# Nanobody mutations at the interface with tRNA 2-thiouridine synthesizing protein A

The target is tRNA 2-thiouridine synthesizing protein A from Rhodobacterales.

Target sequence: MTAGAEIDARGLLCPLPVLRLRKALLSLSPGARAVLIATDPAAIIDVPHFCAEAGHRLLGMQDRPDGARAYTVQRGPDPSPDIQTDMTP

Starting nanobody, numbered sequentially: QVQLVESGGGLVQAGGSLRLSCAASGRTSSLTYMAWFRQAPGKEREFVAAVSKRGKPYYADSVKGRFTISRDNAKNTVFLQMNSLKPEDTAVYYCAALEILGGGDYPPYELYWGQGTQVTVSS

This is the structural model for those sequences.
């Protein structure tokens, strides 16, 4: 599988952590993984919400020793042909 | 399927208190987090508070010290005690719940939202 990404969003507040995650996922092939590191508690809900809306899979959330939480997300398949395809790498 | 029903909203004077409830029903066996968001007219939806299944609370900075989130796991109900209310707390408050579906190493997550309950704080 292609190399994954790690996004350091500690100290950032909604909407910035999810926007950074979205940008990183657009650069990845379907099936590749990204890890968002965030301190904003809104991300607990915002990341699953984004994944459901965008067709990505939330693989897990893990607390870190520094008080941040790591969100592991797998980039989903490209959208159907009736939807914009310019997001394909 | 999980359904969320909020209650407890209303009109209150600044400095007053309200207690919101959100009851989850249906297939609720693995609700990992329950949360409150709010949305004022013309603004983006904003995180208010969340609580884990183990009872660990999280708060937006704007509500720390004034709001308390809690949950009753036996009833799958989350509460938001809102004290020292300010006009800027006026919004529709939405309940959210995050469920883990099934087992295995990477189980799917599902997110559910309630219909919202209006909170209006007047001076």
């Amino acid at each position: 599988m292609t190399a994954g990404a790690e996004i350091d969003a500690r100290g950032l507040l909604c909407p910035l952590p999810v926007l950074r995650l979205r940008k990183a996922l657009l650069s990845l092939s379907p099936g590749a993984r990204a890890v968002l590191i965030a301190t904003d508690p809104a991300a607990i809900i915002d990341v699953p919400h984004f994944c459901a809306e965008a067709g990505h899979r939330l693989l897990g959330m893990q607390d870190r020793p520094d008080g941040a939480r790591a969100y592991t997300v797998q980039r989903g398949p490209d959208p159907s042909p009736d939807i914009q395809t310019d997001m394909t790498p | 399927q999980v359904q969320l029903v909020e209650s407890g909203g209303g009109l209150v004077q600044a400095g007053g208190s309200l207690r919101l409830s959100c009851a989850a029903s249906g297939r609720t066996s693995s609700l990992t987090y329950m949360a409150w968001f709010r949305q004022a007219p013309g603004k983006e939806r904003e995180f208010v508070a969340a609580v884990s299944k183990r009872g660990k609370p999280y708060y937006a900075d704007s509500v720390k010290g004034r709001f308390t989130i809690s949950r009753d796991n036996a009833k799958n109900t989350v509460f938001l005690q809102m004290n020292s209310l300010k006009p800027e707390d006026t919004a529709v408050y939405y309940c959210a719940a995050l469920e883990i579906l099934g087992g295995g190493d990477y189980p799917p997550y599902e997110l559910y939202w309630g219909q919202g309950t209006q909170v209006t704080v007047s001076s």

All structures and effects on binding are a model's predictions, plausible but unmeasured.

## Contact residues and their neighbours in the CDRs

Against the starting baseline, Y33→M/Y58→S/L98→V/Y106→L is predicted to make a much poorer binder. In the baseline, nanobody Y33, Y58 and L98 cover target helix residues P41, I44 and P48, while Y58 and Y106 hydrogen-bond to target R69 and R33. The mutant cannot be placed reliably, perhaps because so much aromatic surface disappears at once.

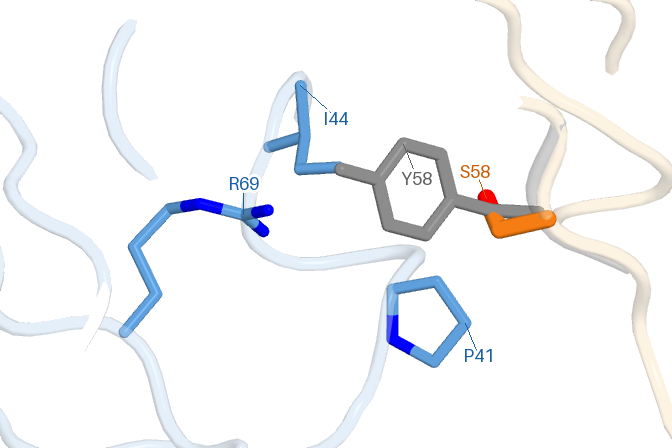
Y58→S overlaid on the earlier pose near target P41, I44 and R69, with the old side chain gray, the new one orange and target residues blue. Only one of the repeated predictions is pictured each time, with dashes for its possible hydrogen bonds; the text follows the consensus of the predictions, so the two can differ.

The model's reading of T32→S/E110→S is a probable gain in affinity, and this mutant becomes the baseline. Neither position, in CDR1 or CDR3, touches the target consistently before or after, so contacts do not explain the gain.

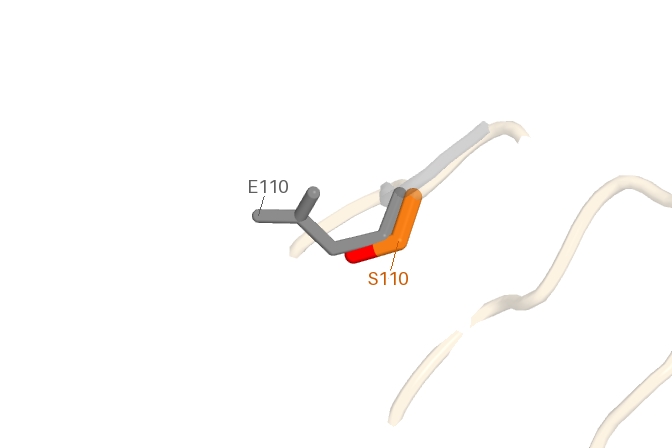
E110→S, with no target residue close enough to draw.

## CDR3 across the target's helix and strands

The predicted effect of Y106→M/L111→T is unfavorable for binding. Methionine still lies against target L59 but loses the tyrosine's hydrogen bond to R33, and threonine trades target I45 for P48 while keeping H49. Nanobody W113 gains a hydrogen bond to target H49, but nanobody Y58 releases target I44 and R69.

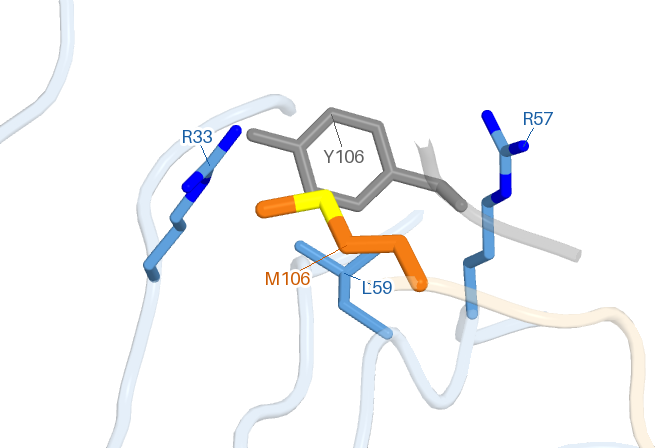
Y106→M beside target R33, R57 and L59.

L98→M/Y109→N is expected to bind far more weakly than the baseline. Nanobody L98 rests on target P48 and M61, and Y109 spreads over strand residues L58, G60 and M61. No dependable pose emerges, and a small polar asparagine is plausibly a poor cover for this nonpolar patch.

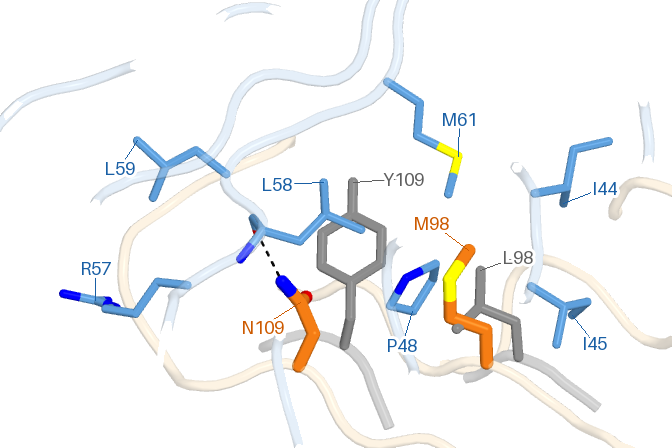
Y109→N and L98→M with target I44, I45, P48, R57, L58, L59 and M61.

Y106→R/P107→L/Y109→E/L111→P probably brings a large loss in predicted affinity. The pose shifts: L107 meets target R57 and P111 sits on the helix, but R106 only grazes target L58 and E109 only brushes P48 and A52. Charged side chains apparently fail to replace the tyrosines' hold on the strands.

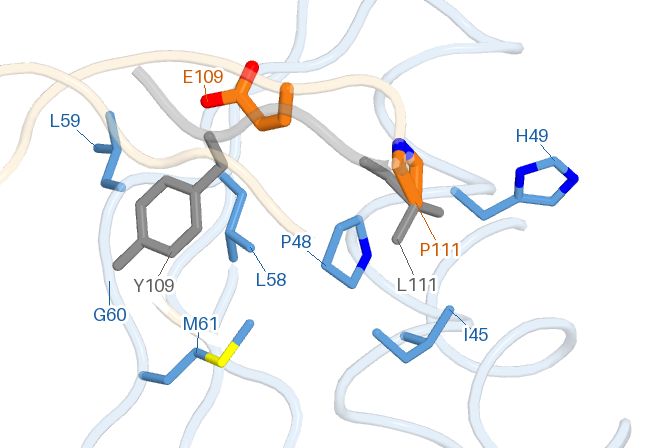
Y109→E and L111→P with target I45, P48, H49 and L58 through M61.

For L98→I/Y109→G, the computed effect on binding is strongly unfavorable, and no reliable pose is found. Glycine removes the ring covering target L58, G60 and M61, while isoleucine moves the side-chain branch beside P48 nearer the backbone. Either could contribute.

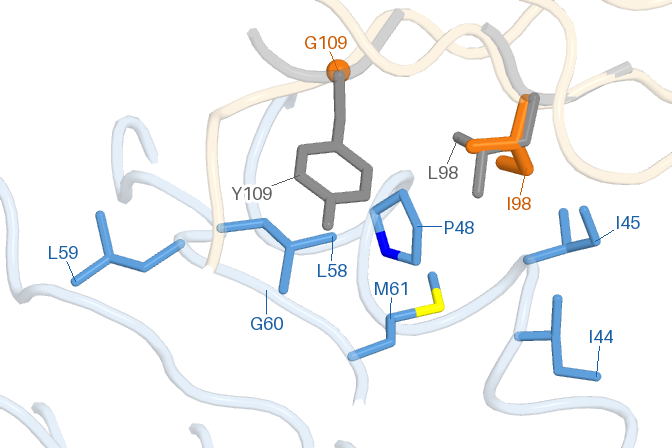
L98→I and Y109→G overlaid on the earlier pose near target I44, I45, P48 and L58 through M61.

## The surface around target I45

Relative to the baseline, Y33→H/A35→R/Y109→P/L111→G is predicted to give a far poorer binder. The nanobody docks differently, with H33 hydrogen-bonding to target H49, R35 pairing with D46, and P109 lying on V18, L19, R22 and F50. Nanobody A35 and L111 previously met target I45, and the new polar bonds seem not to compensate for the lost arrangement.

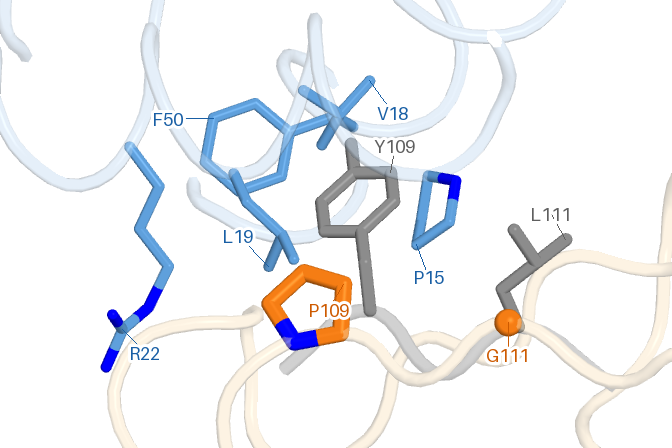
Y109→P and L111→G, with the old binder overlaid on the new pose, near target P15, V18, L19, R22 and F50.

The model points to a steep loss in affinity for Y58→I/A96→D, and offers no trustworthy pose. Isoleucine cannot make the tyrosine's hydrogen bond to target R69. Nanobody A96 lies at the edge of target I45, where aspartate would probably bury a charge against hydrocarbon.

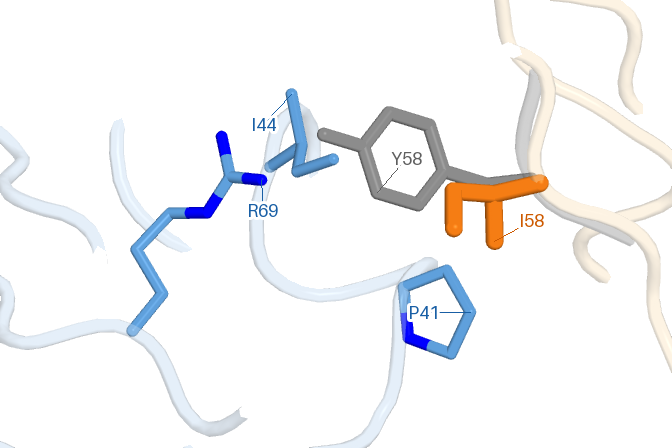
Y58→I overlaid on the earlier pose near target P41, I44 and R69.

The predicted effect of L101→E/L111→V is favorable, and both mutations enter the baseline. Nanobody position 101 has no persistent contact in either form. At 111, leucine touches target I45 and H49, whereas valine touches P48 and H49. A compact nonpolar group may suit this site, but threonine made the same contacts in a less favorable mutant, and E101 may share the credit.

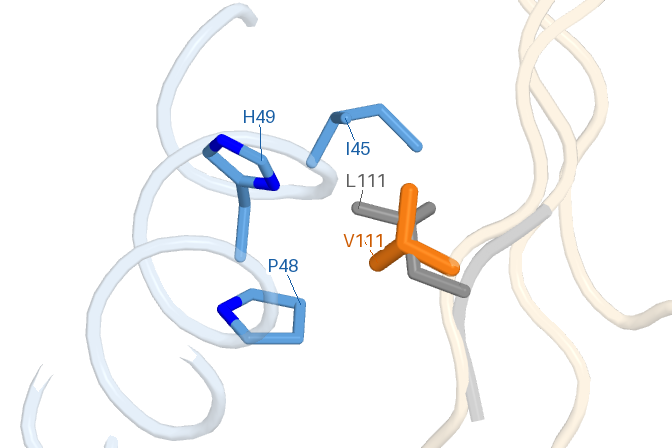
L111→V beside target I45, P48 and H49.

## Positions 33 and 58 with their CDR3 partners

Y58→V/Y109→G is expected to leave the nanobody a much weaker binder. It removes one ring from target P41, I44 and R69 and another from L58, G60 and M61. With the helix and strand contacts both stripped back, the model finds no convincing placement.

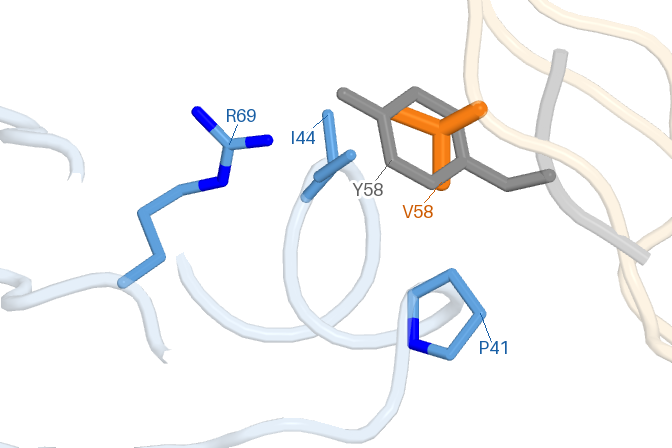
Y58→V beside target P41, I44 and R69.

Y33→K/Y58→F/L98→Q/Y106→F probably makes no real difference to predicted affinity, and the baseline is kept. The pose nevertheless changes: K33 forms a salt bridge with target D46, F58 moves to P48, H49 and A52, Q98 skims the helix, and F106 has no lasting contact. This mutant therefore says little about tolerance within the original pose.

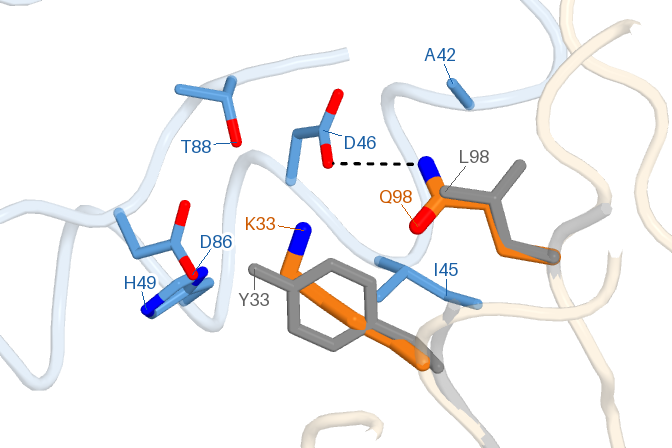
Y33→K and L98→Q, with the old binder overlaid on the new pose, near target A42, I45, D46 and H49.

The computed effect of Y33→F/A35→L/Y58→D/Y109→F is strongly unfavorable for binding. F109 retains the strand contacts, and L35 reaches target I44 as well as I45. F33 still touches target I44 and R69, D58 keeps only P41, and both hydrogen bonds to R69 disappear. Crowding by L35 is another possible cost, but the contacts single out no cause.

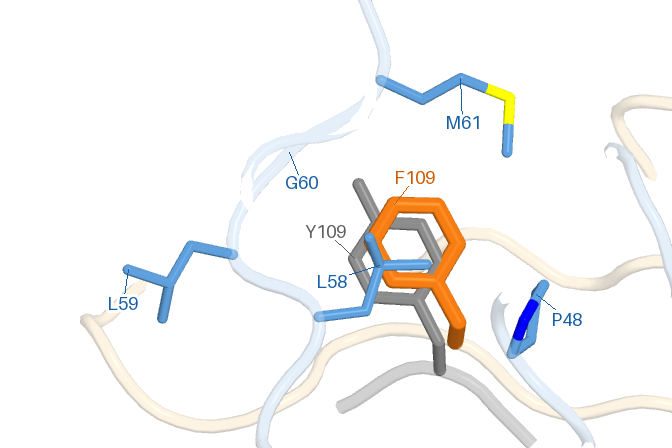
Y109→F beside target P48, L58, L59, G60 and M61.

Compared with the baseline, Y33→L/Y106→W is predicted to bind much more poorly. The original tyrosines hydrogen-bond to target R69 and R33 and rest on I44 and L59. Both hydroxyls are lost, and the larger indole may fit badly on the strands, although the lack of a reliable pose leaves this uncertain.

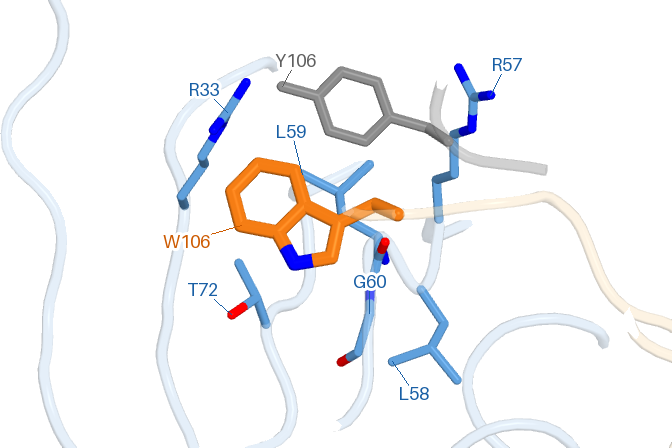
Y106→W overlaid on the earlier pose near target R33, R57, L58, L59, G60 and T72.

The model suggests a large drop in affinity for Y58→V/Y106→M/P107→F/V111→L. V58 keeps only target P41, M106 loses the hydrogen bond to R33, and L111 returns to I45. F107 spreads over target L58, L59 and M61, while nanobody L98 and Y109 both lose M61, suggesting that the new ring displaces existing packing.

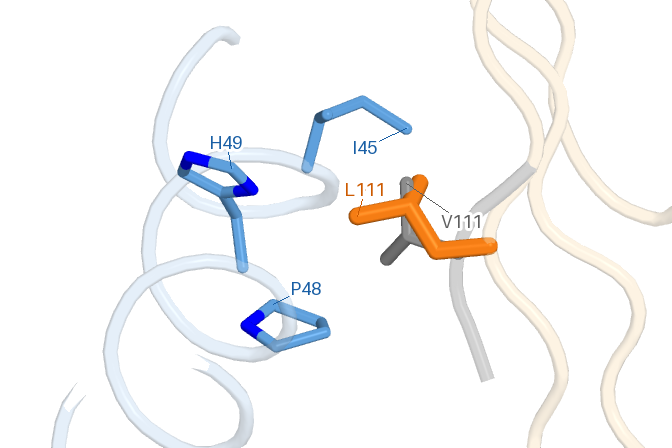
V111→L beside target I45, P48 and H49.

For Y33→H/Y58→D/G102→P/P108→E, the predicted effect is strongly favorable, making it the new baseline. E108 forms a salt bridge with target R57 where proline had no steady contact. H33 keeps target I44 and D58 keeps P41, both giving up hydrogen bonds to R69, while nanobody A96 and L98 gain packing on target I45 and I44. P102 stays off the target but may stiffen CDR3. H33 and D58 each appeared in much poorer mutants, so the gain belongs to the combination.

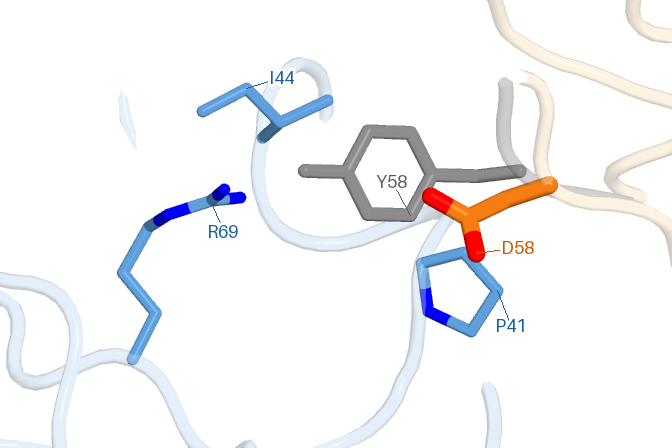
Y58→D beside target P41, I44 and R69.

## CDR3 and the edges of the interface

P107→Y/Y109→L is expected to be a far poorer binder than this baseline. Y107 adds a main-chain hydrogen bond with target L59, but L109 holds only L58, losing G60 and M61, and nanobody V111 leaves target H49. A flat ring probably covers the exposed backbone at G60 better than a branched chain does.

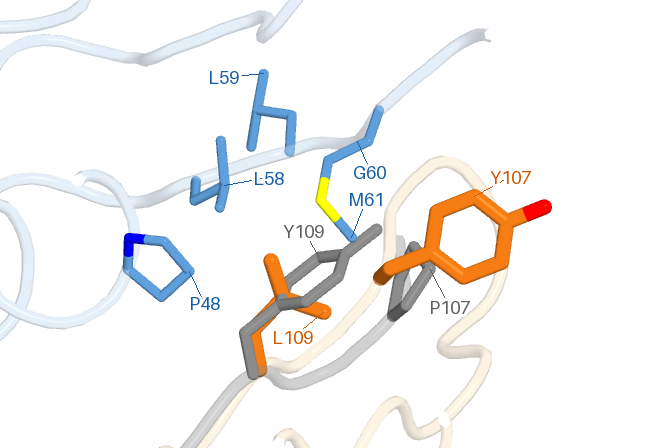
Y109→L and P107→Y with target P48, L58, L59, G60 and M61.

S32→N/D105→Y probably leaves predicted affinity about where it was, and is not carried forward. Neither nanobody position engages the target steadily before or after, consistent with the small effect.

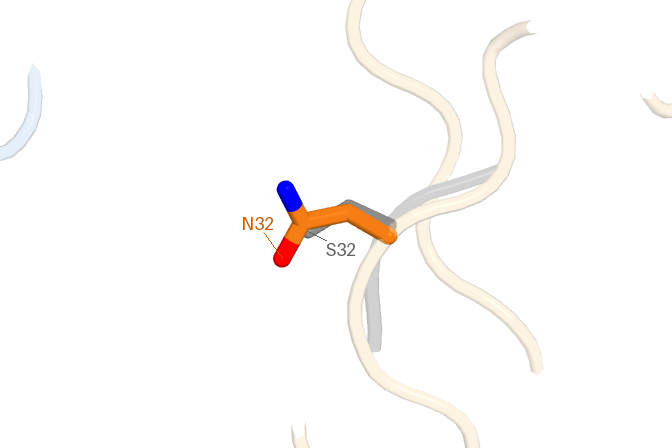
S32→N, with no target residue close enough to draw.

The computed effect of Y106→F/E108→K is roughly neutral, so the baseline stands. F106 stays on target L59 without the hydrogen bond to R33, and K108 loses the salt bridge to R57. Both polar links appear dispensable here, which cautions against crediting the earlier gain to E108 alone.

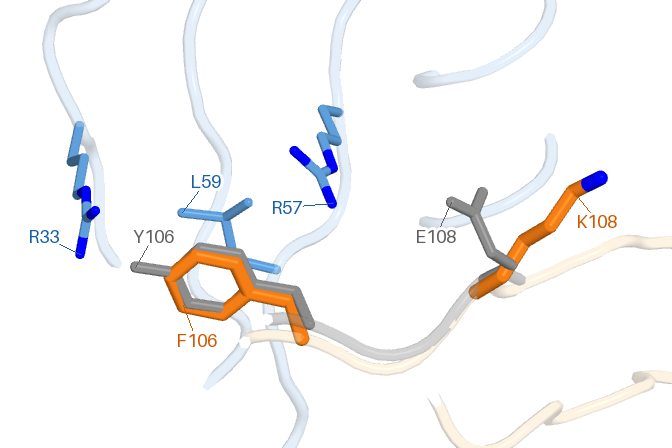
Y106→F and E108→K beside target R33, R57 and L59.

Against the baseline, D58→F/L98→E is predicted to weaken binding greatly. F58 touches only target P41, as aspartate did. L98 nestles among target I44, P48 and M61, whereas glutamate makes only glancing contact with I44, I45 and M61. A carboxylate in this hydrophobic site is the likelier cause, though it is not tested alone.

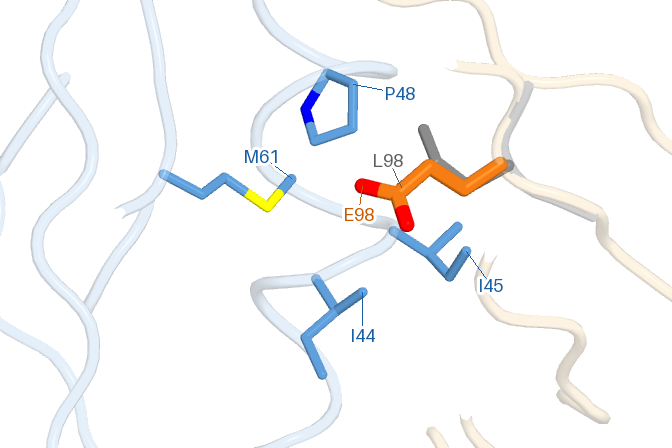
L98→E beside target I44, I45, P48 and M61.

## The resulting interface

The best design carries T32→S/Y33→H/Y58→D/L101→E/G102→P/P108→E/E110→S/L111→V. It is predicted to bind far better than the starting nanobody, with a confidently modelled interface.

Final sequence: QVQLVESGGGLVQAGGSLRLSCAASGRTSSLSHMAWFRQAPGKEREFVAAVSKRGKPDYADSVKGRFTISRDNAKNTVFLQMNSLKPEDTAVYYCAALEIEPGGDYPEYSVYWGQGTQVTVSS

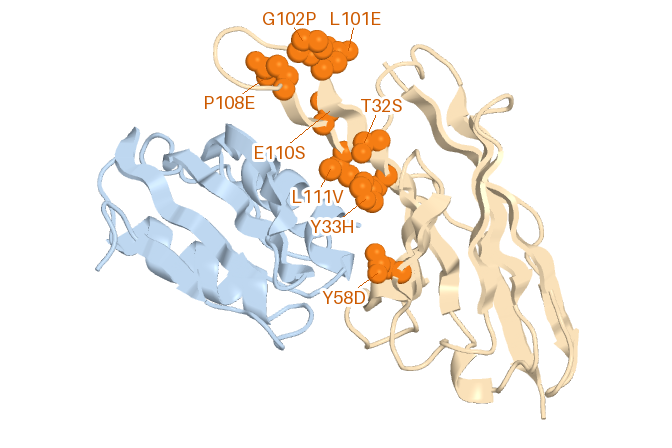
The final complex, with the target pale blue, the binder pale orange and side chains that differ from the start as orange spheres.

## What the target asks of a binder

The predictions favor nonpolar coverage of the target helix. Nanobody framework residues F37, F47 and W113, together with A96, cover target P41, A42, I45 and H49. Leucine at nanobody position 98 links target I44 and P48 to M61, and a compact valine at 111 sits on P48 and H49. At the polar margins, nanobody R45 pairs with target D46 and W113 hydrogen-bonds to H49.

On the strands, the predictions favor tyrosine at nanobody position 109, over target L58, G60 and M61. Every mutant replacing it is computed to be much worse, even with phenylalanine, although all carry other mutations. Nanobody position 106 appears to suit tyrosine or phenylalanine against target L59. Glutamate at 108 complements target R57 but seems optional, and the smaller, polar H33 and D58 can serve beside target I44 and P41 in the right combination.

The predictions disfavor mutants with charge at nanobody positions 96, 98 or 109, larger residues at 35 or 107, or a nonaromatic side chain or tryptophan at 106. Because every mutant combines several changes, these preferences remain inferences.